Interviewer: The target is a bacterial-style lipoprotein, or one domain of it, with this sequence: MKAPAFGIAVLISLAALAGCQSSSKPGPGGLAFSSSKAALPTMERVALAANSCWFKSGDSSFKPYRLAPELNSYSGRPRILVVPGNNPGGRPLLVVHAEGNPAKVEAFGPLMGNSLGNRIATDVRRWADGQSDCNAKG

The starting nanobody is: EVQLVESGGGVVQPGGSLRLSCVASRISISGSLMAWYRQTPGNQRDWLATIASFGETAYADSVKGRFTVSRDNAKNTVYLQMNSLRPEDTALYYCRDGSRGYWGQGTLVTVSS

Predicted structure:
């Protein structure tokens, strides 16, 4: 009748290749948590660490972007922005802001929707918690 | 246990509209940043929209102007209003608590003539 033994082997090979290819995980879509300090000192820490670890370090993941701190916000929500490097006045790709005491920290924007967003989330949490190192302990 | 439950999916013709709901239980979303994703078979989940706890929103370019995310904290619910639907919007749609990492189970949207 029909005996396509080779077809079975090909299907197994295709499944294996699909499973091993570059799979990207979705980003967290955003981040929200409480800090132990007030909004301004929290965001000062985050801004300094982001500048050092994402930009001055020469990190290739952040090369297309630029940091724009806005720590003296009228709204009482000091913030940092990550913007396109070729259009710094354009739409922010990441906003990290905080409000209150203890501070409520939020991060959102298109960068939080992709895999870089997972790193941004762990870095921002670590820096808001008072650490300044560029690499998270796992 | 914490659950996010999406509803409102269905079959709609191109150009039509649907409103998705995501109801949370065992947590309050008022302190959370909430997001919508979608997934087609064989592909990764794609981020669509986010609404922060203070109401700020962000959208993926593919849906900006057509989709609107909103929240009703009193009902513990996040919405995705989808207008001007296209066949490429056919997918399983997920709600996510971006603060805590919870996912809903998804609601299917099919756009076909």

Where do they meet?

Designer: Numbering each chain sequentially, the site includes the target's S24–A32 stretch, the strand carrying K104, E106 and F108, nearby R77 and H97, and G109, P110 and G113. The nanobody's CDR2 loop faces the region around F108, while its framework residues Y37 and W47 lie near target G29. All structures and outcomes here come from computation, not experiment.

Interviewer: How does A58→I, in CDR2, alter the way the binder recognises the target?

Designer: Predicted recognition worsens sharply. Alanine's methyl group rests against target G109, whereas isoleucine yields no reliable pose. Glycine lets a partner approach its backbone closely, probably too closely for a branched side chain. We keep the start as the working design.

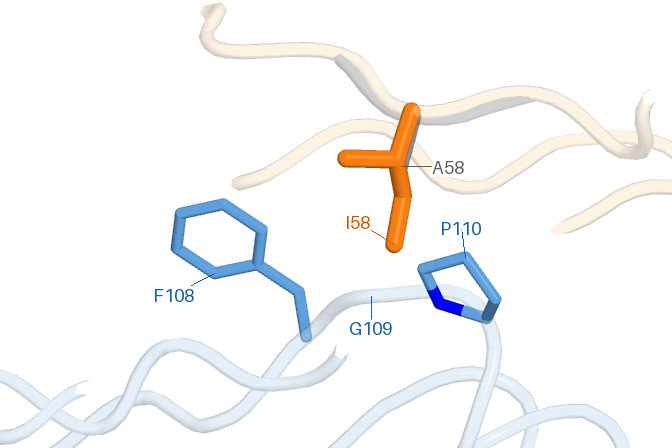
A58→I overlaid on the earlier pose near target F108, G109 and P110, with the old side chain gray, the new one orange and target residues blue. These views use one predicted model apiece and draw its polar contacts as dashes; the text follows the consensus of the predictions, so the two can differ.

Interviewer: Would A52→D, also in CDR2, hurt the binder's grip?

Designer: Yes, it is predicted to weaken binding greatly. A52 lies against target F108, and with aspartate the complex becomes uncertain. A carboxylate likely suits neither that nonpolar ring nor the acidic E106 nearby.

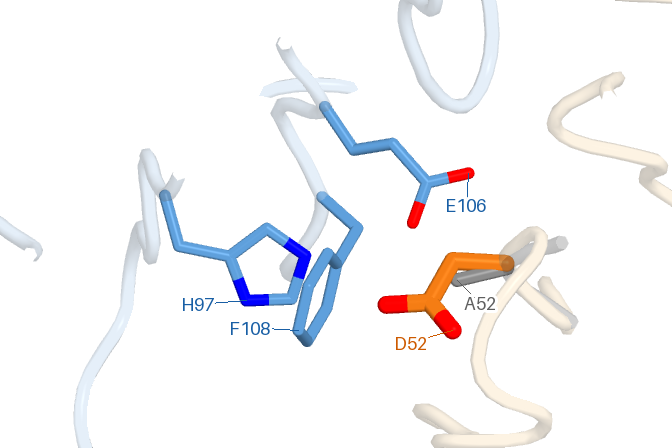
A52→D overlaid on the earlier pose, with target H97, E106 and F108.

Interviewer: Explain briefly how S53→G, F54→L and A58→V together change binding.

Designer: They erode predicted binding. Originally, S53 hydrogen-bonds to target E106, F54 covers target R77, H97, E99 and E106, and A58 meets G109. The variant has no dependable placement. Valine echoes the branching of isoleucine at 58, but no single mutation can be blamed.

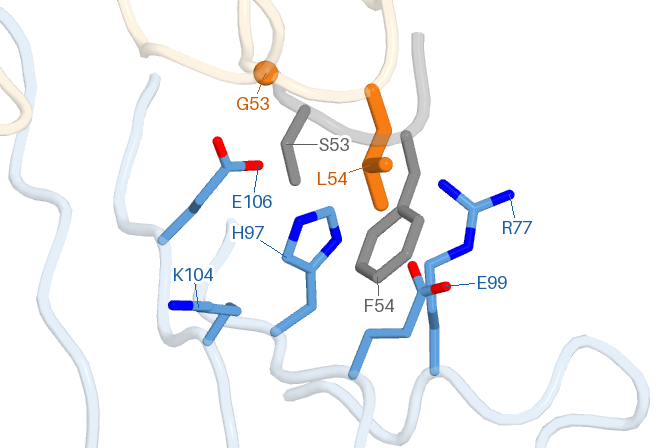
F54→L and S53→G, with target R77, H97 and E106.

Interviewer: Could E56→H and Y59→D in CDR2, with G98→Q in CDR3, give a tighter hold?

Designer: No, the modelled hold is looser. H56 stays against target F108 but lacks glutamate's salt bridge to R77. D59 only grazes target P110, while Q98 contacts G30 and hydrogen-bonds to the P28 backbone. Binder Y37 also loses its bond to target G27. The gains apparently fail to cover the losses.

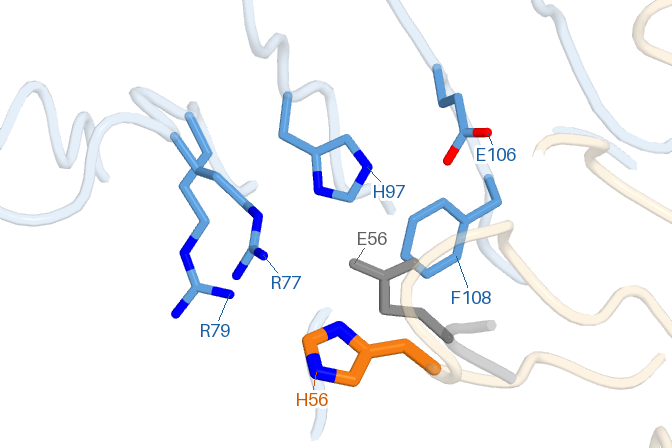
E56→H, with target R77, R79, E106 and F108.

Interviewer: Is the variant with F54→Y, E56→D and S99→N a poorer binder than the working design?

Designer: No, it is predicted to be about equivalent. Y54 lies against target R77, K104 and E106, and the shorter D56 keeps F108 but loses the salt bridge. In CDR3, N99 gains a hydrogen bond to the target's A32 backbone, while R96 loses one to P28. These changes may cancel, and none is carried forward.

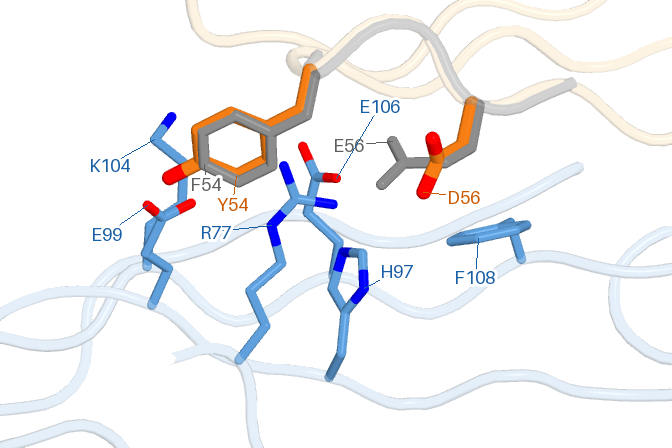
F54→Y and E56→D, with target R77, K104, E106 and F108.

Interviewer: Is binding diminished with F54→W, E56→H and S99→E?

Designer: Yes, predicted binding is diminished. This enlarges the ring at 54, removes the acid paired with target R77 and adds a charge near target A32. No trustworthy pose emerges, so the contacts cannot tell us which matters.

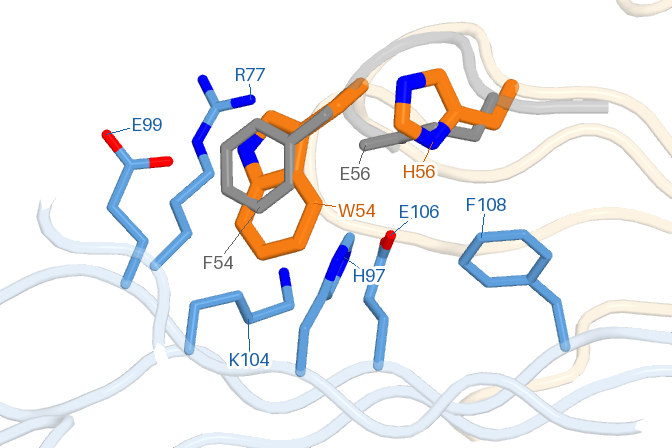
F54→W and E56→H, with target R77, H97, E106 and F108.

Interviewer: How does Y59→E alone alter recognition?

Designer: Computed recognition is essentially unchanged. The tyrosine has no consistent target contact. Glutamate brings a backbone hydrogen bond with target R91, but no evident benefit, so Y59 stays.

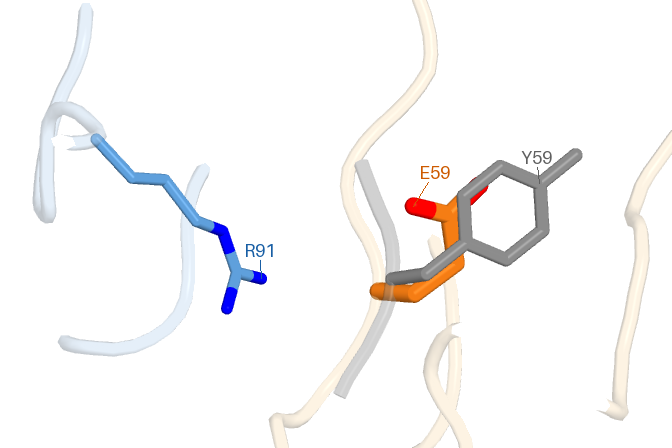
Y59→E, with target R91.

Interviewer: Would S30→E, in CDR1, hurt the grip?

Designer: No, binding is expected to hold steady. Neither residue engages the target consistently, so the added charge presumably sits in solvent. We retain serine.

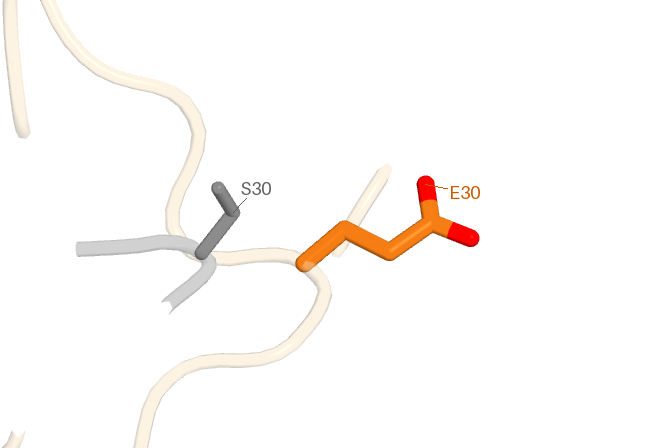
S30→E, with no target residue close enough to draw.

Interviewer: What do S53→T, E56→N and R96→I do to binding?

Designer: They erode it in the prediction, and the binder cannot be placed with confidence. All are at polar contacts: S53 with target E106, E56 with R77, and R96 with the P28 backbone. Threonine retains a hydroxyl, but asparagine cannot form a salt bridge, and isoleucine's side chain cannot hydrogen-bond. Their separate effects are unknown.

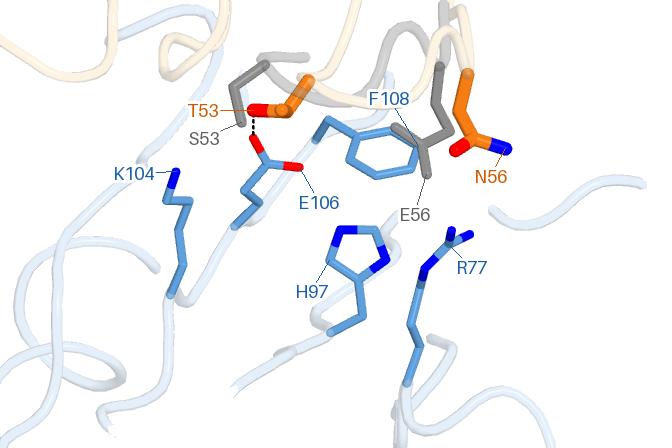
E56→N and S53→T, with target R77, E106 and F108.

Interviewer: Could S32→P, in CDR1, tighten the hold?

Designer: No, the predicted hold stays similar. Serine only brushes target K104, and proline makes no lasting contact, so little seems to be at stake. The working design is still the start.

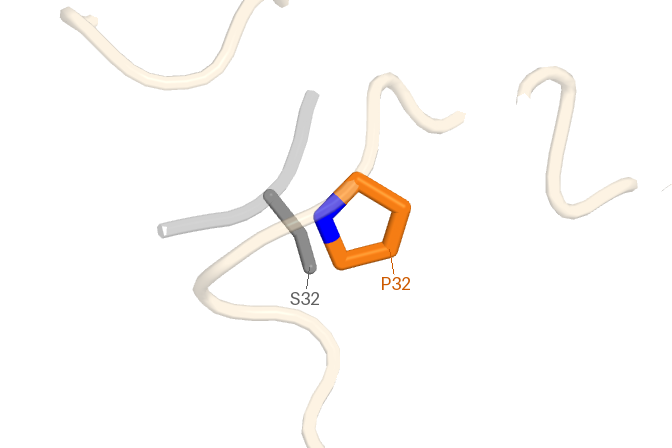
S32→P, with no target residue near enough to show.

Interviewer: Is the T50→R variant, in CDR2, a poorer binder?

Designer: Yes, far poorer by prediction. Threonine hydrogen-bonds to the backbone of target G29, while arginine leaves the binding mode unresolved. It can donate hydrogen bonds too, but is probably much too long for this space.

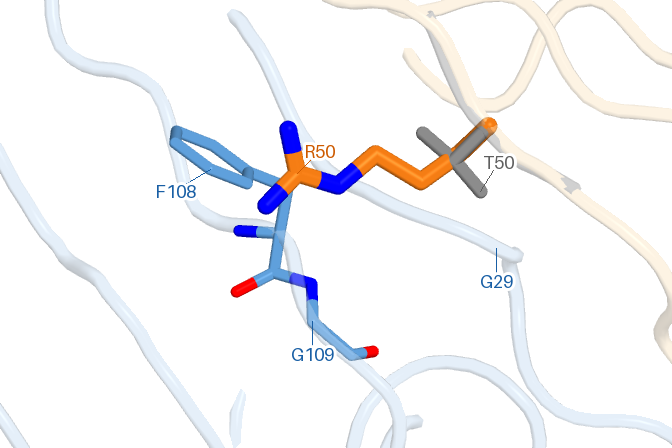
T50→R overlaid on the earlier pose, with target G29, F108 and G109.

Interviewer: Is binding diminished with F54→T alone?

Designer: No, predicted binding is greatly enhanced. Threonine keeps the contacts with target R77 and H97 and gives up those with E99 and E106. Elsewhere, binder E56 gains a salt bridge to target R79, L33 meets E106 and Q44 meets P26, although Y37 and R96 lose hydrogen bonds to the target's G27–G29 backbone. A small polar residue may suit this charged patch and let its neighbours settle better. This becomes the working design.

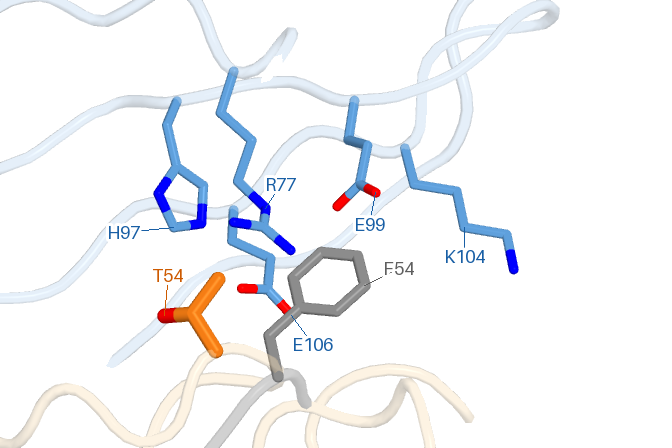
F54→T, with target R77, H97, E99 and E106.

Interviewer: With T54 in place, how does S53→D alter recognition?

Designer: Modelled recognition becomes much worse. S53 bonds to target E106 through both backbone and side chain, and aspartate gives no credible pose. Replacing a hydroxyl donor with a negative charge beside a glutamate plausibly turns attraction into repulsion.

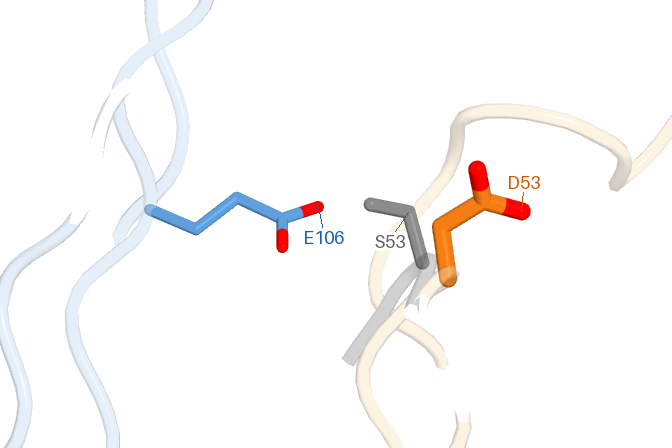
S53→D overlaid on the earlier pose, with target E106.

Interviewer: Would G31→D in CDR1, with A52→H and S99→L, hurt the grip?

Designer: Yes, the predicted grip is far weaker, with no reliable complex. G31 and S99 have only glancing contacts, whereas A52 sits directly against target F108. Given the aspartate result there, histidine at 52 is a reasonable but unproven suspect.

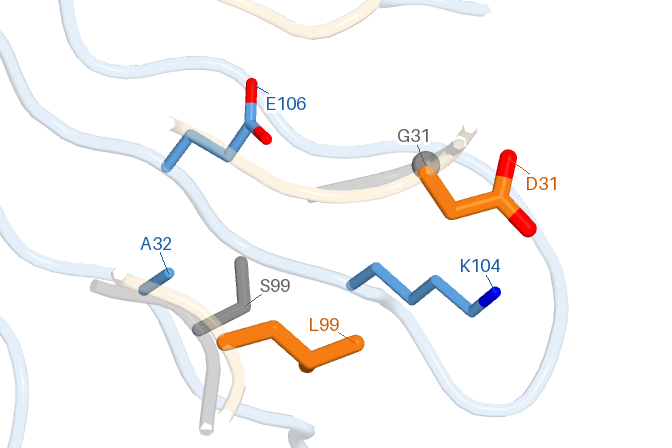
S99→L and G31→D overlaid on the earlier pose, with target A32, K104 and E106.

Interviewer: How does G98→D change binding?

Designer: It severely erodes predicted binding, leaving the pose uncertain. G98 only skims target A32, so its contacts hardly explain this. CDR3 may need glycine's flexibility or small size here, or the charge may be unwelcome.

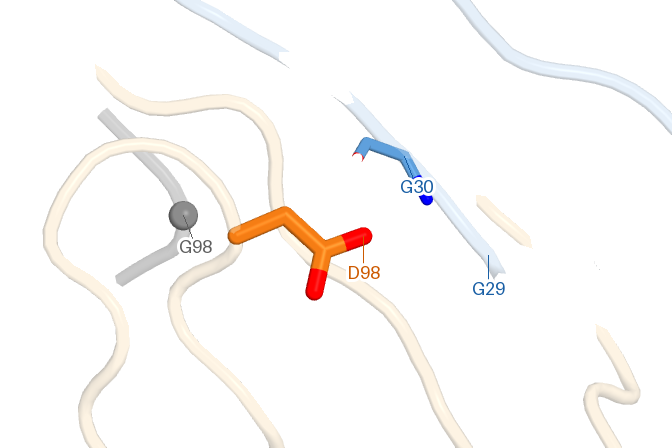
G98→D, with target G29 and G30.

Interviewer: Could S53→G, A58→M and Y59→L give a tighter hold?

Designer: No, a much looser one is predicted, and the binder adopts a different pose. G53 no longer bonds to target E106, L59 makes no stable contact, and M58 lies against target A47, L48 and N51 instead of G109. Losing the hydroxyl while adding bulk at 58 may disfavor the original site.

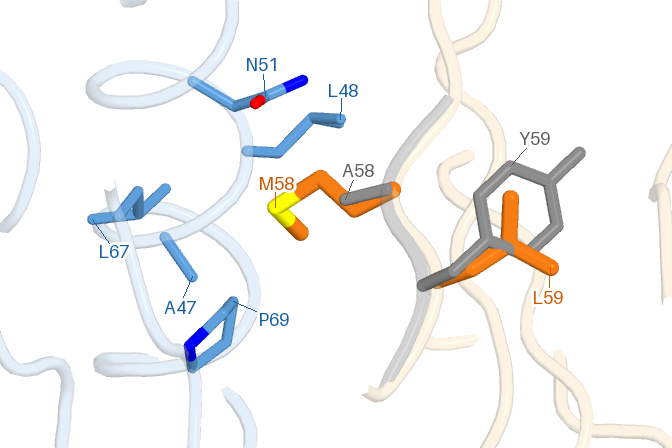
A58→M and Y59→L, with the old binder overlaid on the new pose near target A47, L48 and N51.

Interviewer: Is the variant with G31→D, S53→F and Y59→L poorer than the working design?

Designer: Yes, it is computed to be much poorer. Yet D31 forms a salt bridge with target K104, and F53 lies against K104 and E106, keeping the backbone bond. Binder Y37 and R96 regain hydrogen bonds too, while L59 has no steady partner and Q44 leaves target P26. Losing serine's side-chain bond to E106 may be costly, but the contacts don't fully explain the drop.

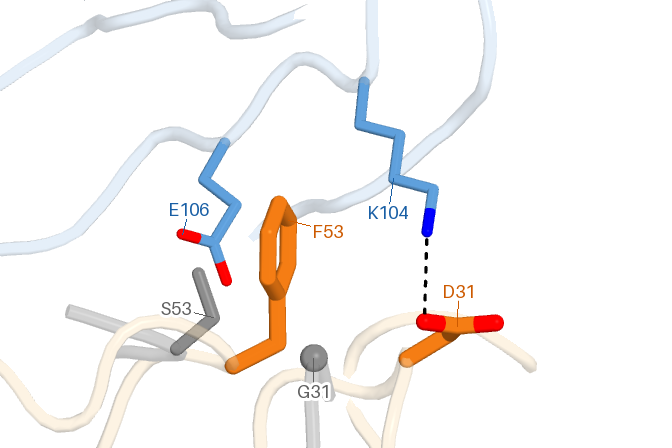
S53→F and G31→D, with target K104 and E106.

Interviewer: Is binding diminished with G31→M, S32→D and L33→P, all in CDR1?

Designer: No, it is predicted to be enhanced. Where L33 meets target E106, P33 nestles against G30, L31 and A32 as well. M31 and D32 touch the target only lightly. Binder Y37 and R96 recover hydrogen bonds to the target's G27–G29 backbone, though W47 leaves G29 and T54 leaves H97. Proline may shape the loop favorably, but no variant isolates it. All three mutations join the working design.

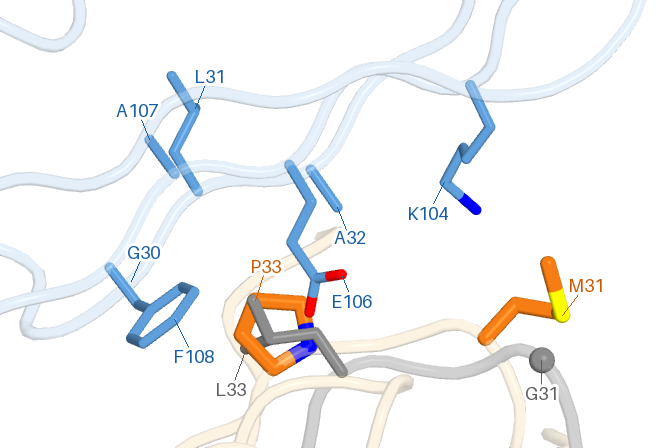
L33→P and G31→M, with target G30, L31, A32, K104 and E106.

Interviewer: Which design comes out best overall?

Designer: The one combining G31→M, S32→D, L33→P and F54→T. It has a confidently modelled interface and is predicted to bind far better than the start. Its sequence is: EVQLVESGGGVVQPGGSLRLSCVASRISISMDPMAWYRQTPGNQRDWLATIASTGETAYADSVKGRFTVSRDNAKNTVYLQMNSLRPEDTALYYCRDGSRGYWGQGTLVTVSS

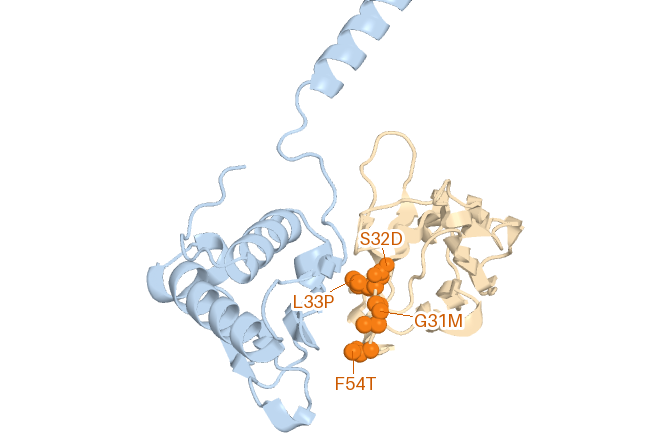
The final complex, with the target pale blue, the binder pale orange and side chains that differ from the start as orange spheres.

Interviewer: So what does this target want from a binder?

Designer: The predictions favor a close fit by compact CDR2 side chains: threonine at 50 bonding to target G29, alanines at 52 and 58 against F108 and G109, and serine at 53 bonding to E106. At 54, beside target R77, threonine is clearly preferred to phenylalanine. E56 supplies a salt bridge to target R79, though it is never changed alone.

The target's P26–A32 stretch offers backbone hydrogen bonds, taken up by binder Y37, R96 and G98, and a surface for P33. Binder W47 covers target P110 and G113.

The predictions argue against arginine at 50, added bulk at 58, and aspartate at 52, 53 or 98. Binder positions 30, 32 and 59 tolerate the single mutations tried but gain nothing from them. Above all, they favor preserving the snug, chemically matched contacts around target G29 and E106–G109 over adding larger side chains there.